User: The target is the L-fucosyltransferase from Nostocaceae.

Target sequence: MQNLDNFQPLAKYQENVASLISSIRKQTDIVIGVHIRQGDYQKHQGGRYFYTVEQYLKVMEDVIELFPNQKVTFLICSNNQQDPKYFQHLSYVYGNNHIIEDMYSLAKCDYIITPPSSYTMWASFYGEKPLYMIRNTTKSPKIKDFVHFYQWKGVFSYDEDWSKSFWEWTH

Starting minibinder: MNLEGFNLEEFLKDQVKKQSKRGSLKDVKVMLVPLLKDFSHQVKGFDFDKAYKILEKVIDDFQK

The two are predicted to dock like this:
């Protein structure tokens, strides 16, 4: 049973997502979703996966270099509001600042950049889109580091931190 | 991040329906649990235990 008086149907959230993605794609060749997770991550897992906005920016800037002669636009979905001046040298759009719309929006990007998170893993799984999981902010990713859900076991199962994080999320 | 206007049960019904076509229903439940836990970390006031009970009801109803 639903409390329909105070809630919009799911289809409306999907329409908002489609509108956002369509508007972004009119102005760019590639849309890359970026999940910036701070706040709660300062304490989650002892802060292991808390990254500064500058650390996210380094990864984003390195990723642009993987797509020469193509315009890259970042869809930035963050659980903290980020100062837009950090991104003024990039082509970017903020998400709709709604946990469900942002998840569906990330699932419609061409690539996803994220810290370790079941939220973006679900987005990647749902949308069948390649995901780069940031584990070392000083390393520049290569295109092969963006992996689909059906590759995760072979790629992530050798990462001790990932295994612990996955099991801890399920408990 | 704001969940105002969002119906969790409707979302879970949609996910179970769509994703059960890609794998077993057991796999869908297992994968959705970490997502609900993540929601409880992202959104103040999101009750994981209540959400888990809603997921179990959705799964049970889907099997009928």
């Amino acid at each position: 049973m639903q409390n329909l008086d105070n809630f919009q149907p799911l289809a409306k959230y999907q329409e908002n997502v489609a509108s956002l993605i369509s508007s972004i794609r009119k102005q760019t060749d590639i849309v890359i979703g970026v999940h910036i997770r701070q706040g709660d991550y300062q304490k989650h897992q002892g802060g292991r996966y808390f990254y500064t906005v500058e650390q996210y920016l380094k990864v984003m800037e390195d990723v642009i270099e993987l797509f020469p002669n193509q315009k890259v636009t970042f869809l930035i979905c963050s659980n903290n509001q980020q100062d837009p001046k950090y991104f003024q040298h990039l082509s970017y759009v903020y998400g709709n600042n709604h946990i469900i719309e942002d998840m569906y929006s990330l699932a419609k990007c061409d690539y996803i950049i994220t810290p370790p998170s079941s939220y973006t893993m679900w987005a990647s799984f749902y949308g069948e889109k390649p995901l780069y999981m940031i584990r070392n902010t000083t390393k520049s990713p290569k295109i092969k580091d963006f992996v689909h859900f059906y590759q995760w076991k072979g790629v992530f199962s050798y990462d001790e931190d990932w295994s612990k994080s996955f099991w801890e999320w399920t408990h | 991040m704001n969940l105002e206007g969002f119906n969790l049960e409707e979302f879970l019904k949609d996910q179970v329906k769509k994703q059960s076509k890609r794998g077993s229903l057991k796999d869908v439940k297992v994968m959705l649990v970490p997502l609900l836990k993540d929601f409880s970390h992202q959104v103040k006031g999101f009750d994981f235990d209540k959400a888990y009970k809603i997921l179990e009801k959705v799964i049970d109803d889907f099997q009928k």

Reply: Every structure and binding outcome discussed here is computed, and none is measured.

User: What happens with E to R at position 9, F to Q at position 39 and V to H at position 43 of the binder?

Reply: The design ranks far lower than the starting parent sequence, with no reliable pose. In the parent, binder F39 in helix 2 rests against target I99, I100 and Y119, and loop residue V43 also touches I99. Polar replacements probably suit this greasy patch poorly. E9, in helix 1, has no steady target contact.

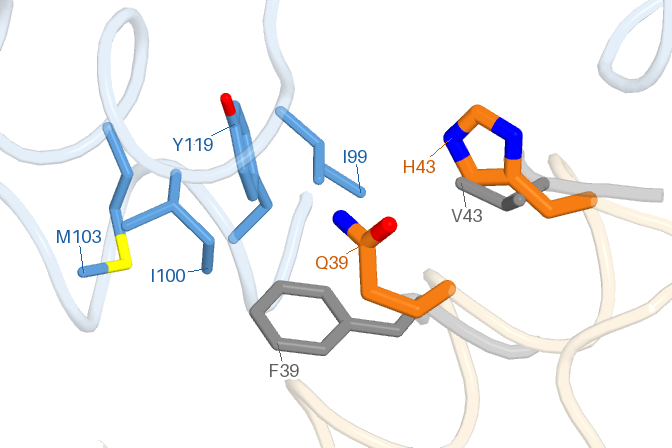
F to Q at position 39 and V to H at position 43 are overlaid on the parent pose near target I99, I100 and Y119, with old side chains gray, new ones orange and target residues blue. Only one of the repeated predictions is pictured each time, with dashes for its possible hydrogen bonds; the text counts only contacts that most of the models share.

User: How about N to S at position 7, R to K at position 22 and L to K at position 35?

Reply: Predicted binding is much weaker, and the pose is uncertain. Binder L35 in helix 2 normally sits against target M103, Y119 and W122, where a charge is likely costly. R22 in helix 1 forms a salt bridge with target E128 that lysine may not reproduce, while loop residue N7 only grazes the target.

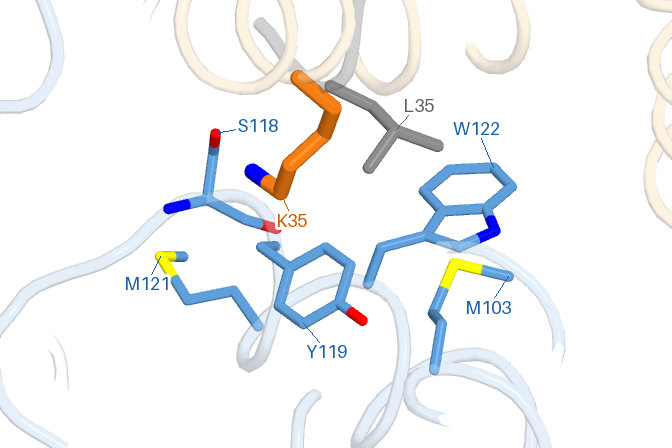
L to K at position 35 is overlaid on the parent pose near target M103, Y119 and W122.

User: And K to H at position 18?

Reply: The ranking is about the same, so the parent stays. This helix 1 residue trades a hydrogen bond to target Y126 for one to its backbone, and packs against it. Contacts lost elsewhere, including binder D38's bond to target S117, may offset that.

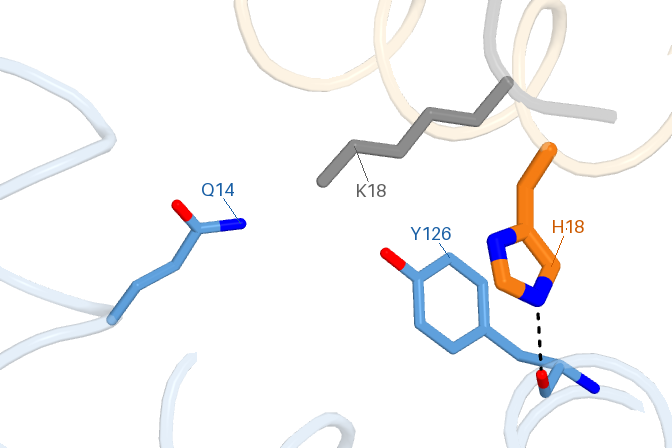
K to H at position 18 is shown with target Q14 and Y126.

User: What about Q to M at position 15, K to I at position 37 and F to W at position 39?

Reply: This design ranks lower. In helix 1, methionine still fits against target Y104, W122 and Y126, but cannot make glutamine's hydrogen bonds to Y104 and W122, a plausible cost. In helix 2, binder I37 loses lysine's contact with target W169, while W39 keeps phenylalanine's partners.

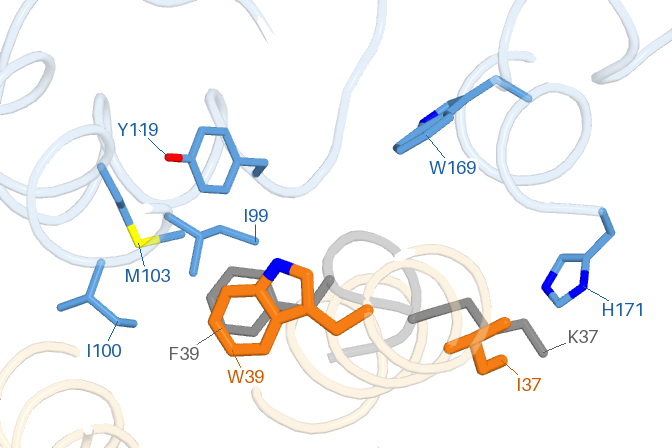
F to W at position 39 and K to I at position 37 appear with target I99, Y119 and W169.

User: Suppose we make M to E at position 31, L to P at position 32 and F to V at position 39?

Reply: It ranks far lower, and no dependable pose emerges. Binder M31 and L32 ordinarily cover target W122. Glutamate brings a charge to that ring, proline can disrupt helix 2, and valine may be too small to replace F39. Any of these could contribute.

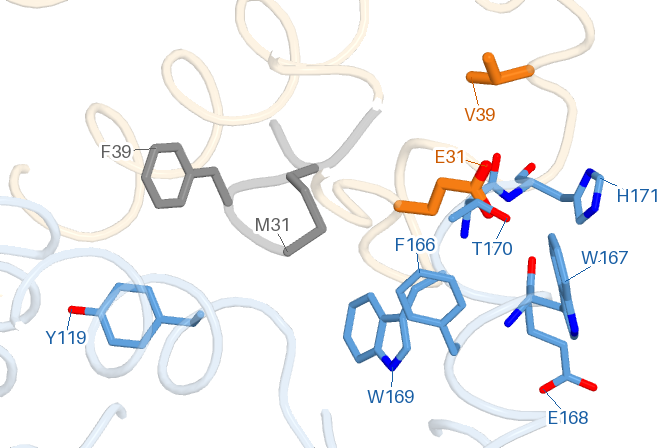
M to E at position 31 and F to V at position 39 are overlaid on the parent pose near target Y119 and F166.

User: What does Q to M at position 42 do?

Reply: The design is predicted to bind more tightly and becomes the parent sequence. Near the end of helix 2, glutamine touches target R37 and I99, whereas methionine lies against R37 and Y119. Its flexible, nonpolar side chain probably suits the arginine's hydrocarbon stem and the tyrosine ring. Binder D38 also gains a hydrogen bond to the Y119 backbone.

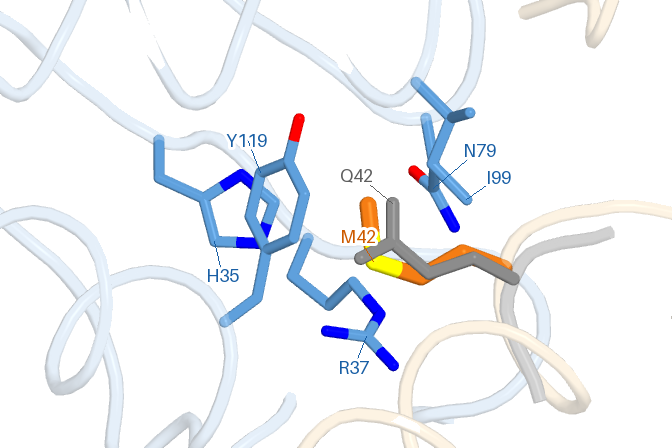
Q to M at position 42 is shown with target R37, I99 and Y119.

User: How do L to V at position 35, M to N at position 42 and V to T at position 43 fare?

Reply: Together they rank much lower. Binder V35 keeps target W122 but no longer reaches M103 or Y119. N42 hydrogen-bonds to target N79 but leaves Y119, and T43 only brushes I99. The combined loss of nonpolar cover seems to outweigh the new bond.

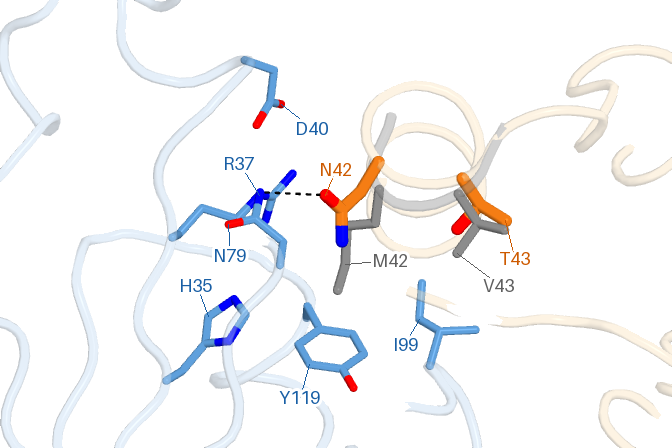
M to N at position 42 and V to T at position 43 appear with target R37, N79, I99 and Y119.

User: And P to H at position 34?

Reply: Predicted binding is essentially unchanged, and the edit is not kept. In helix 2, proline touches target F166, and histidine adds F156 and W167. Wider contact with these rings brings no evident gain.

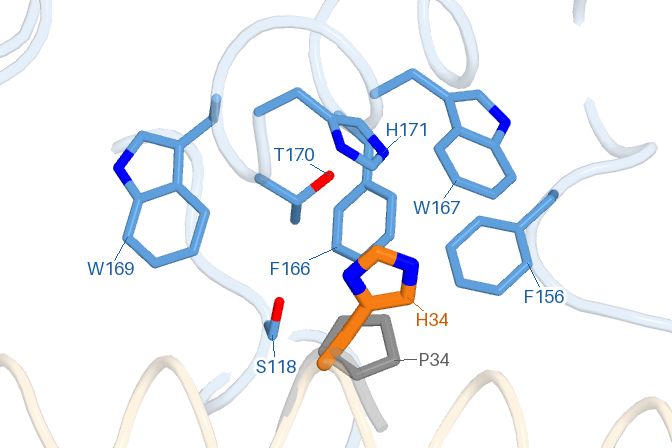
P to H at position 34 is shown with target F156, F166 and W167.

User: What about Q to K at position 15?

Reply: This single edit ranks far lower, leaving no trustworthy pose. Binder Q15 hydrogen-bonds to target W122 and nestles against W122 and Y126. Lysine cannot accept a hydrogen bond and would probably bury a charge among those rings.

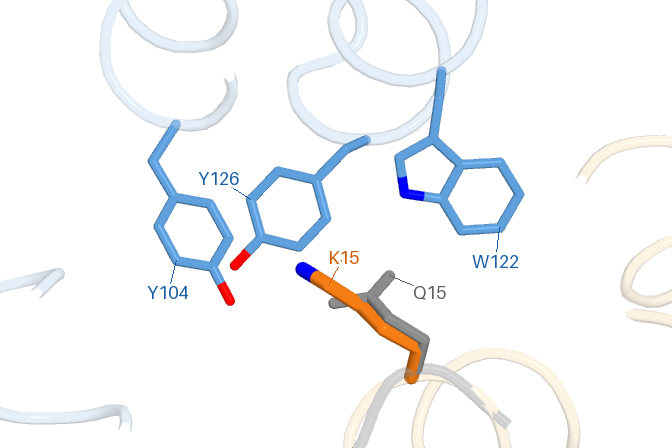
Q to K at position 15 is overlaid on the parent pose near target Y104, W122 and Y126.

User: And E to K at position 10, L to G at position 32 and L to E at position 35?

Reply: The design is predicted to bind far more weakly, with no settled pose. Glycine removes a side chain that covers target W122, and glutamate puts a charge beside M103, Y119 and W122. The edit in helix 1 also reverses a charge next to target L10, so the cause cannot be singled out.

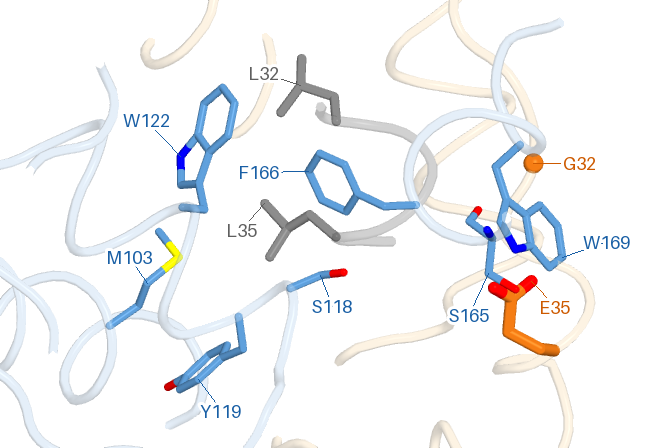
L to E at position 35 and L to G at position 32 are overlaid on the parent pose near target M103, Y119 and W122.

User: What comes of F to L at position 6, K to H at position 18 and P to H at position 34?

Reply: This ranks higher, and all three edits carry forward. Binder L6, in the opening loop, keeps the backbone bond to target Y13 and the contact with I100. H18 has no steady partner, and H34 touches target F166 as proline does. Binder F11 and Q15 regain target Y104, which may help, but the contacts at the edited positions do not explain the gain.

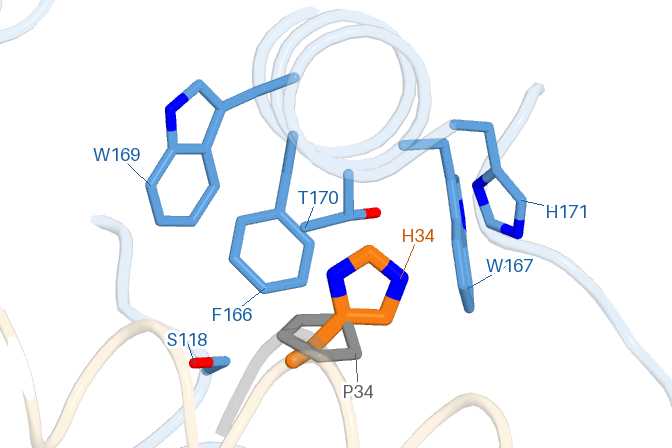
P to H at position 34 is shown with target F166 and W167.

User: How about D to E at position 14?

Reply: It ranks level with the parent and is not adopted. The longer helix 1 side chain keeps target L10 and reaches Y126 with a hydrogen bond, perhaps one too exposed to add much.

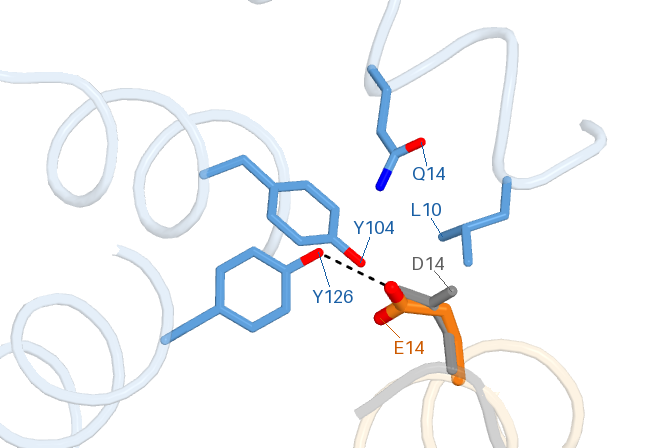
D to E at position 14 is shown with target L10 and Y126.

User: And L to M at position 35?

Reply: The ranking hardly moves, so leucine stays. Methionine retains target W122 but gives up M103 and Y119. Valine loses the same partners, so those losses alone probably do not explain that design's fall.

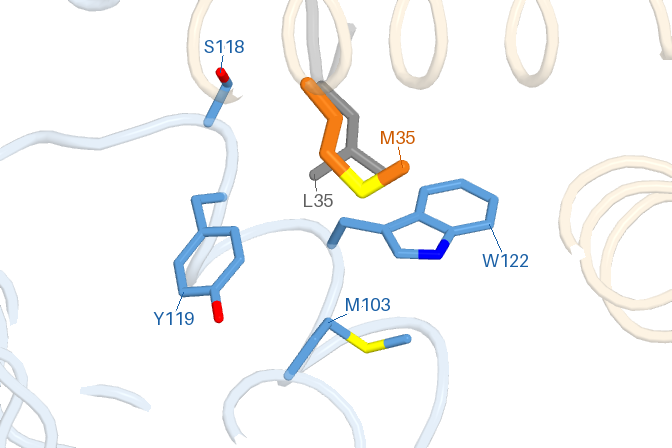
L to M at position 35 is shown with target M103, Y119 and W122.

User: What about E to Q at position 4, D to E at position 14 and V to M at position 43?

Reply: Predicted binding is similar, and the parent stands. In the opening loop, binder Q4 adds packing against target H98 and I99. E14 bonds to target Y104 and Y126, and M43 keeps I99. Binder M1 lets go of target N97 and I99, possibly cancelling the gains.

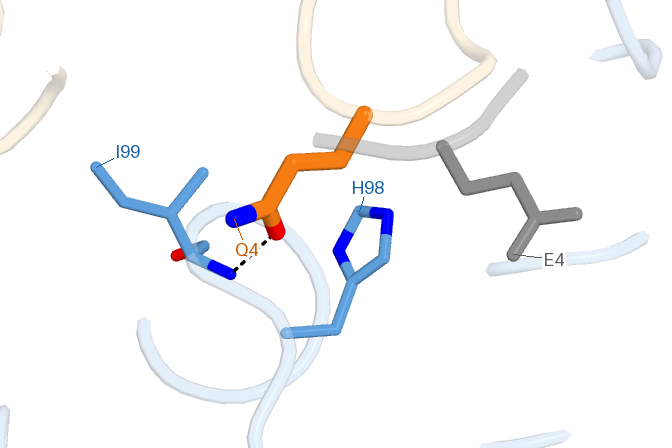
E to Q at position 4 is shown with target H98 and I99.

User: And M to H at position 1, Q to A at position 15 and K to S at position 37?

Reply: The design ranks lower, plausibly because each edit sheds contacts. Binder H1 loses methionine's hold on target N97, H98, I99 and D102. A15 still touches target W122 but cannot hydrogen-bond to it or Y104, and S37 no longer reaches W169.

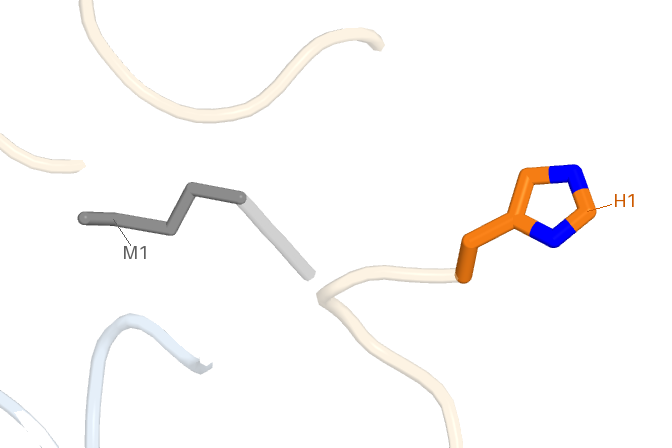
M to H at position 1 is shown with the old binder overlaid on the new pose and no target residue close enough to draw.

User: What does D to T at position 27 do?

Reply: It makes no clear difference to the ranking and is left out. This helix 2 position loses its hydrogen bond to the backbone of target G154, suggesting that bond is dispensable.

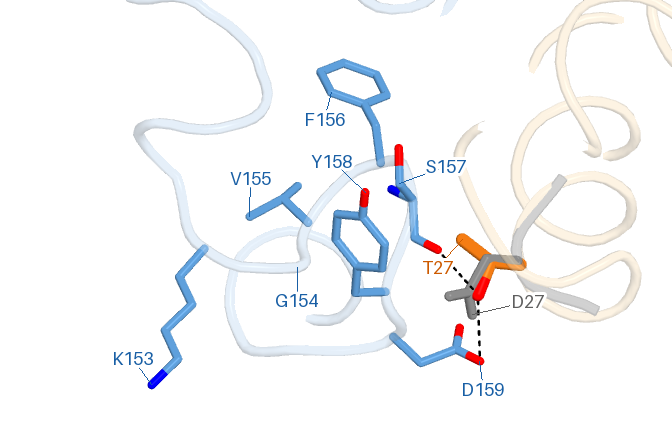
D to T at position 27 is shown with target G154 and its neighbors.

User: How about E to F at position 10, D to V at position 27 and D to S at position 38?

Reply: Binding is predicted to be weaker, and the pose shifts. In helix 2, binder S38 keeps the bond to the target Y119 backbone but loses the salt bridge with R37 and the bond to S117. F10 gives up glutamate's backbone bond to target L10. These losses probably matter more than V27 leaving target G154, which threonine also does without penalty.

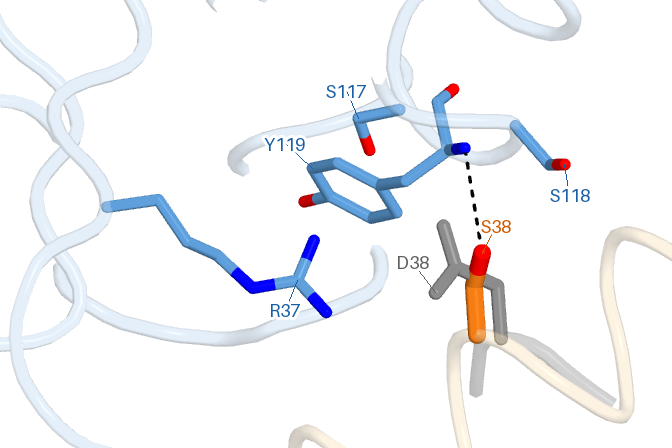
D to S at position 38 is shown with target R37, S117 and Y119.

User: And D to E at position 14, Q to G at position 19 and V to L at position 28?

Reply: This design ranks higher and becomes the parent sequence. In helix 2, binder L28 packs against target W122, which valine only grazes. In helix 1, G19 gives up most of glutamine's contact with target W122, F125 and Y126, while E14 and H18 both bond to Y126. Since E14 alone changes little, leucine may be using room that glycine frees, though neither is tested separately.

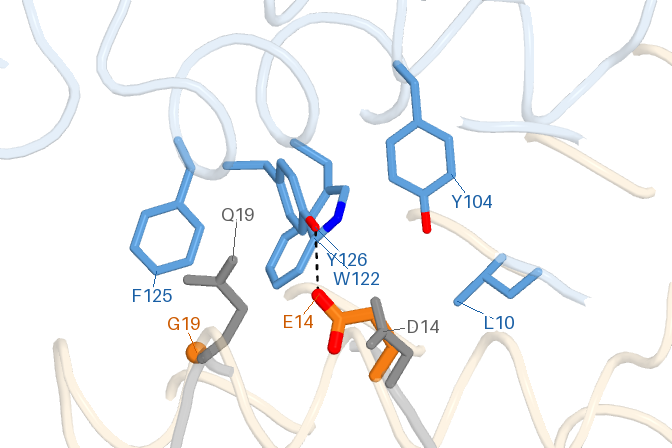
D to E at position 14 and Q to G at position 19 appear with target L10, W122, F125 and Y126.

User: What about E to D at position 4, D to T at position 27 and H to P at position 34?

Reply: It ranks about equally, so the parent stays. Binder D4 loses the backbone bonds to target Y13 and H98, and position 27 has no steady contact either way. P34 exchanges packing on target W167 for a backbone bond to S118. These positions appear tolerant.

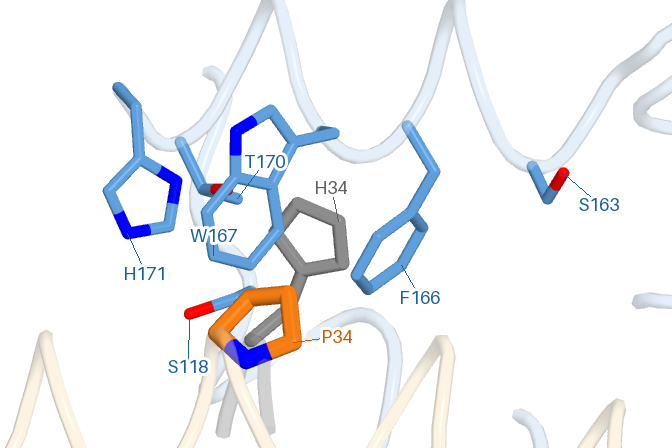
H to P at position 34 is shown with target S118 and W167.

User: Which design is best overall?

Reply: The current parent sequence, which ranks far higher than the start and has a confidently predicted interface. It carries L6, E14, H18, G19, L28, H34 and M42.

Final sequence: MNLEGLNLEEFLKEQVKHGSKRGSLKDLKVMLVHLLKDFSHMVKGFDFDKAYKILEKVIDDFQK

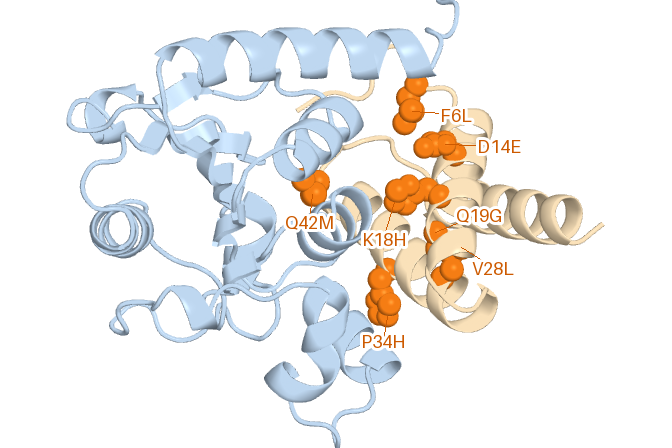
The final complex shows the target in pale blue, the binder in pale orange and side chains that differ from the start as orange spheres.

User: What does this target want from a binder?

Reply: The predictions favor nonpolar cover over two neighboring patches. Binder L28, M31, L32 and L35 gather around target W122, while L6, F11, F39 and V43 cover the surface around target I99 and I100. Methionine at position 42, against target R37 and Y119, is the only edit that improves the ranking alone.

They also favor precise polar partners: neutral Q15 bonding to target Y104 and W122, D38 pairing with target R37, and R22 with target E128. The evidence is most direct for Q15, as the other two change only alongside further edits. Binder positions 4, 14, 18, 27 and 34 tolerate some variation, and methionine can stand in at 35 or 43.

The predictions disfavor lysine at position 15 and, from combined edits, charges at 31 or 35, proline or glycine at 32, and small or polar residues at 39.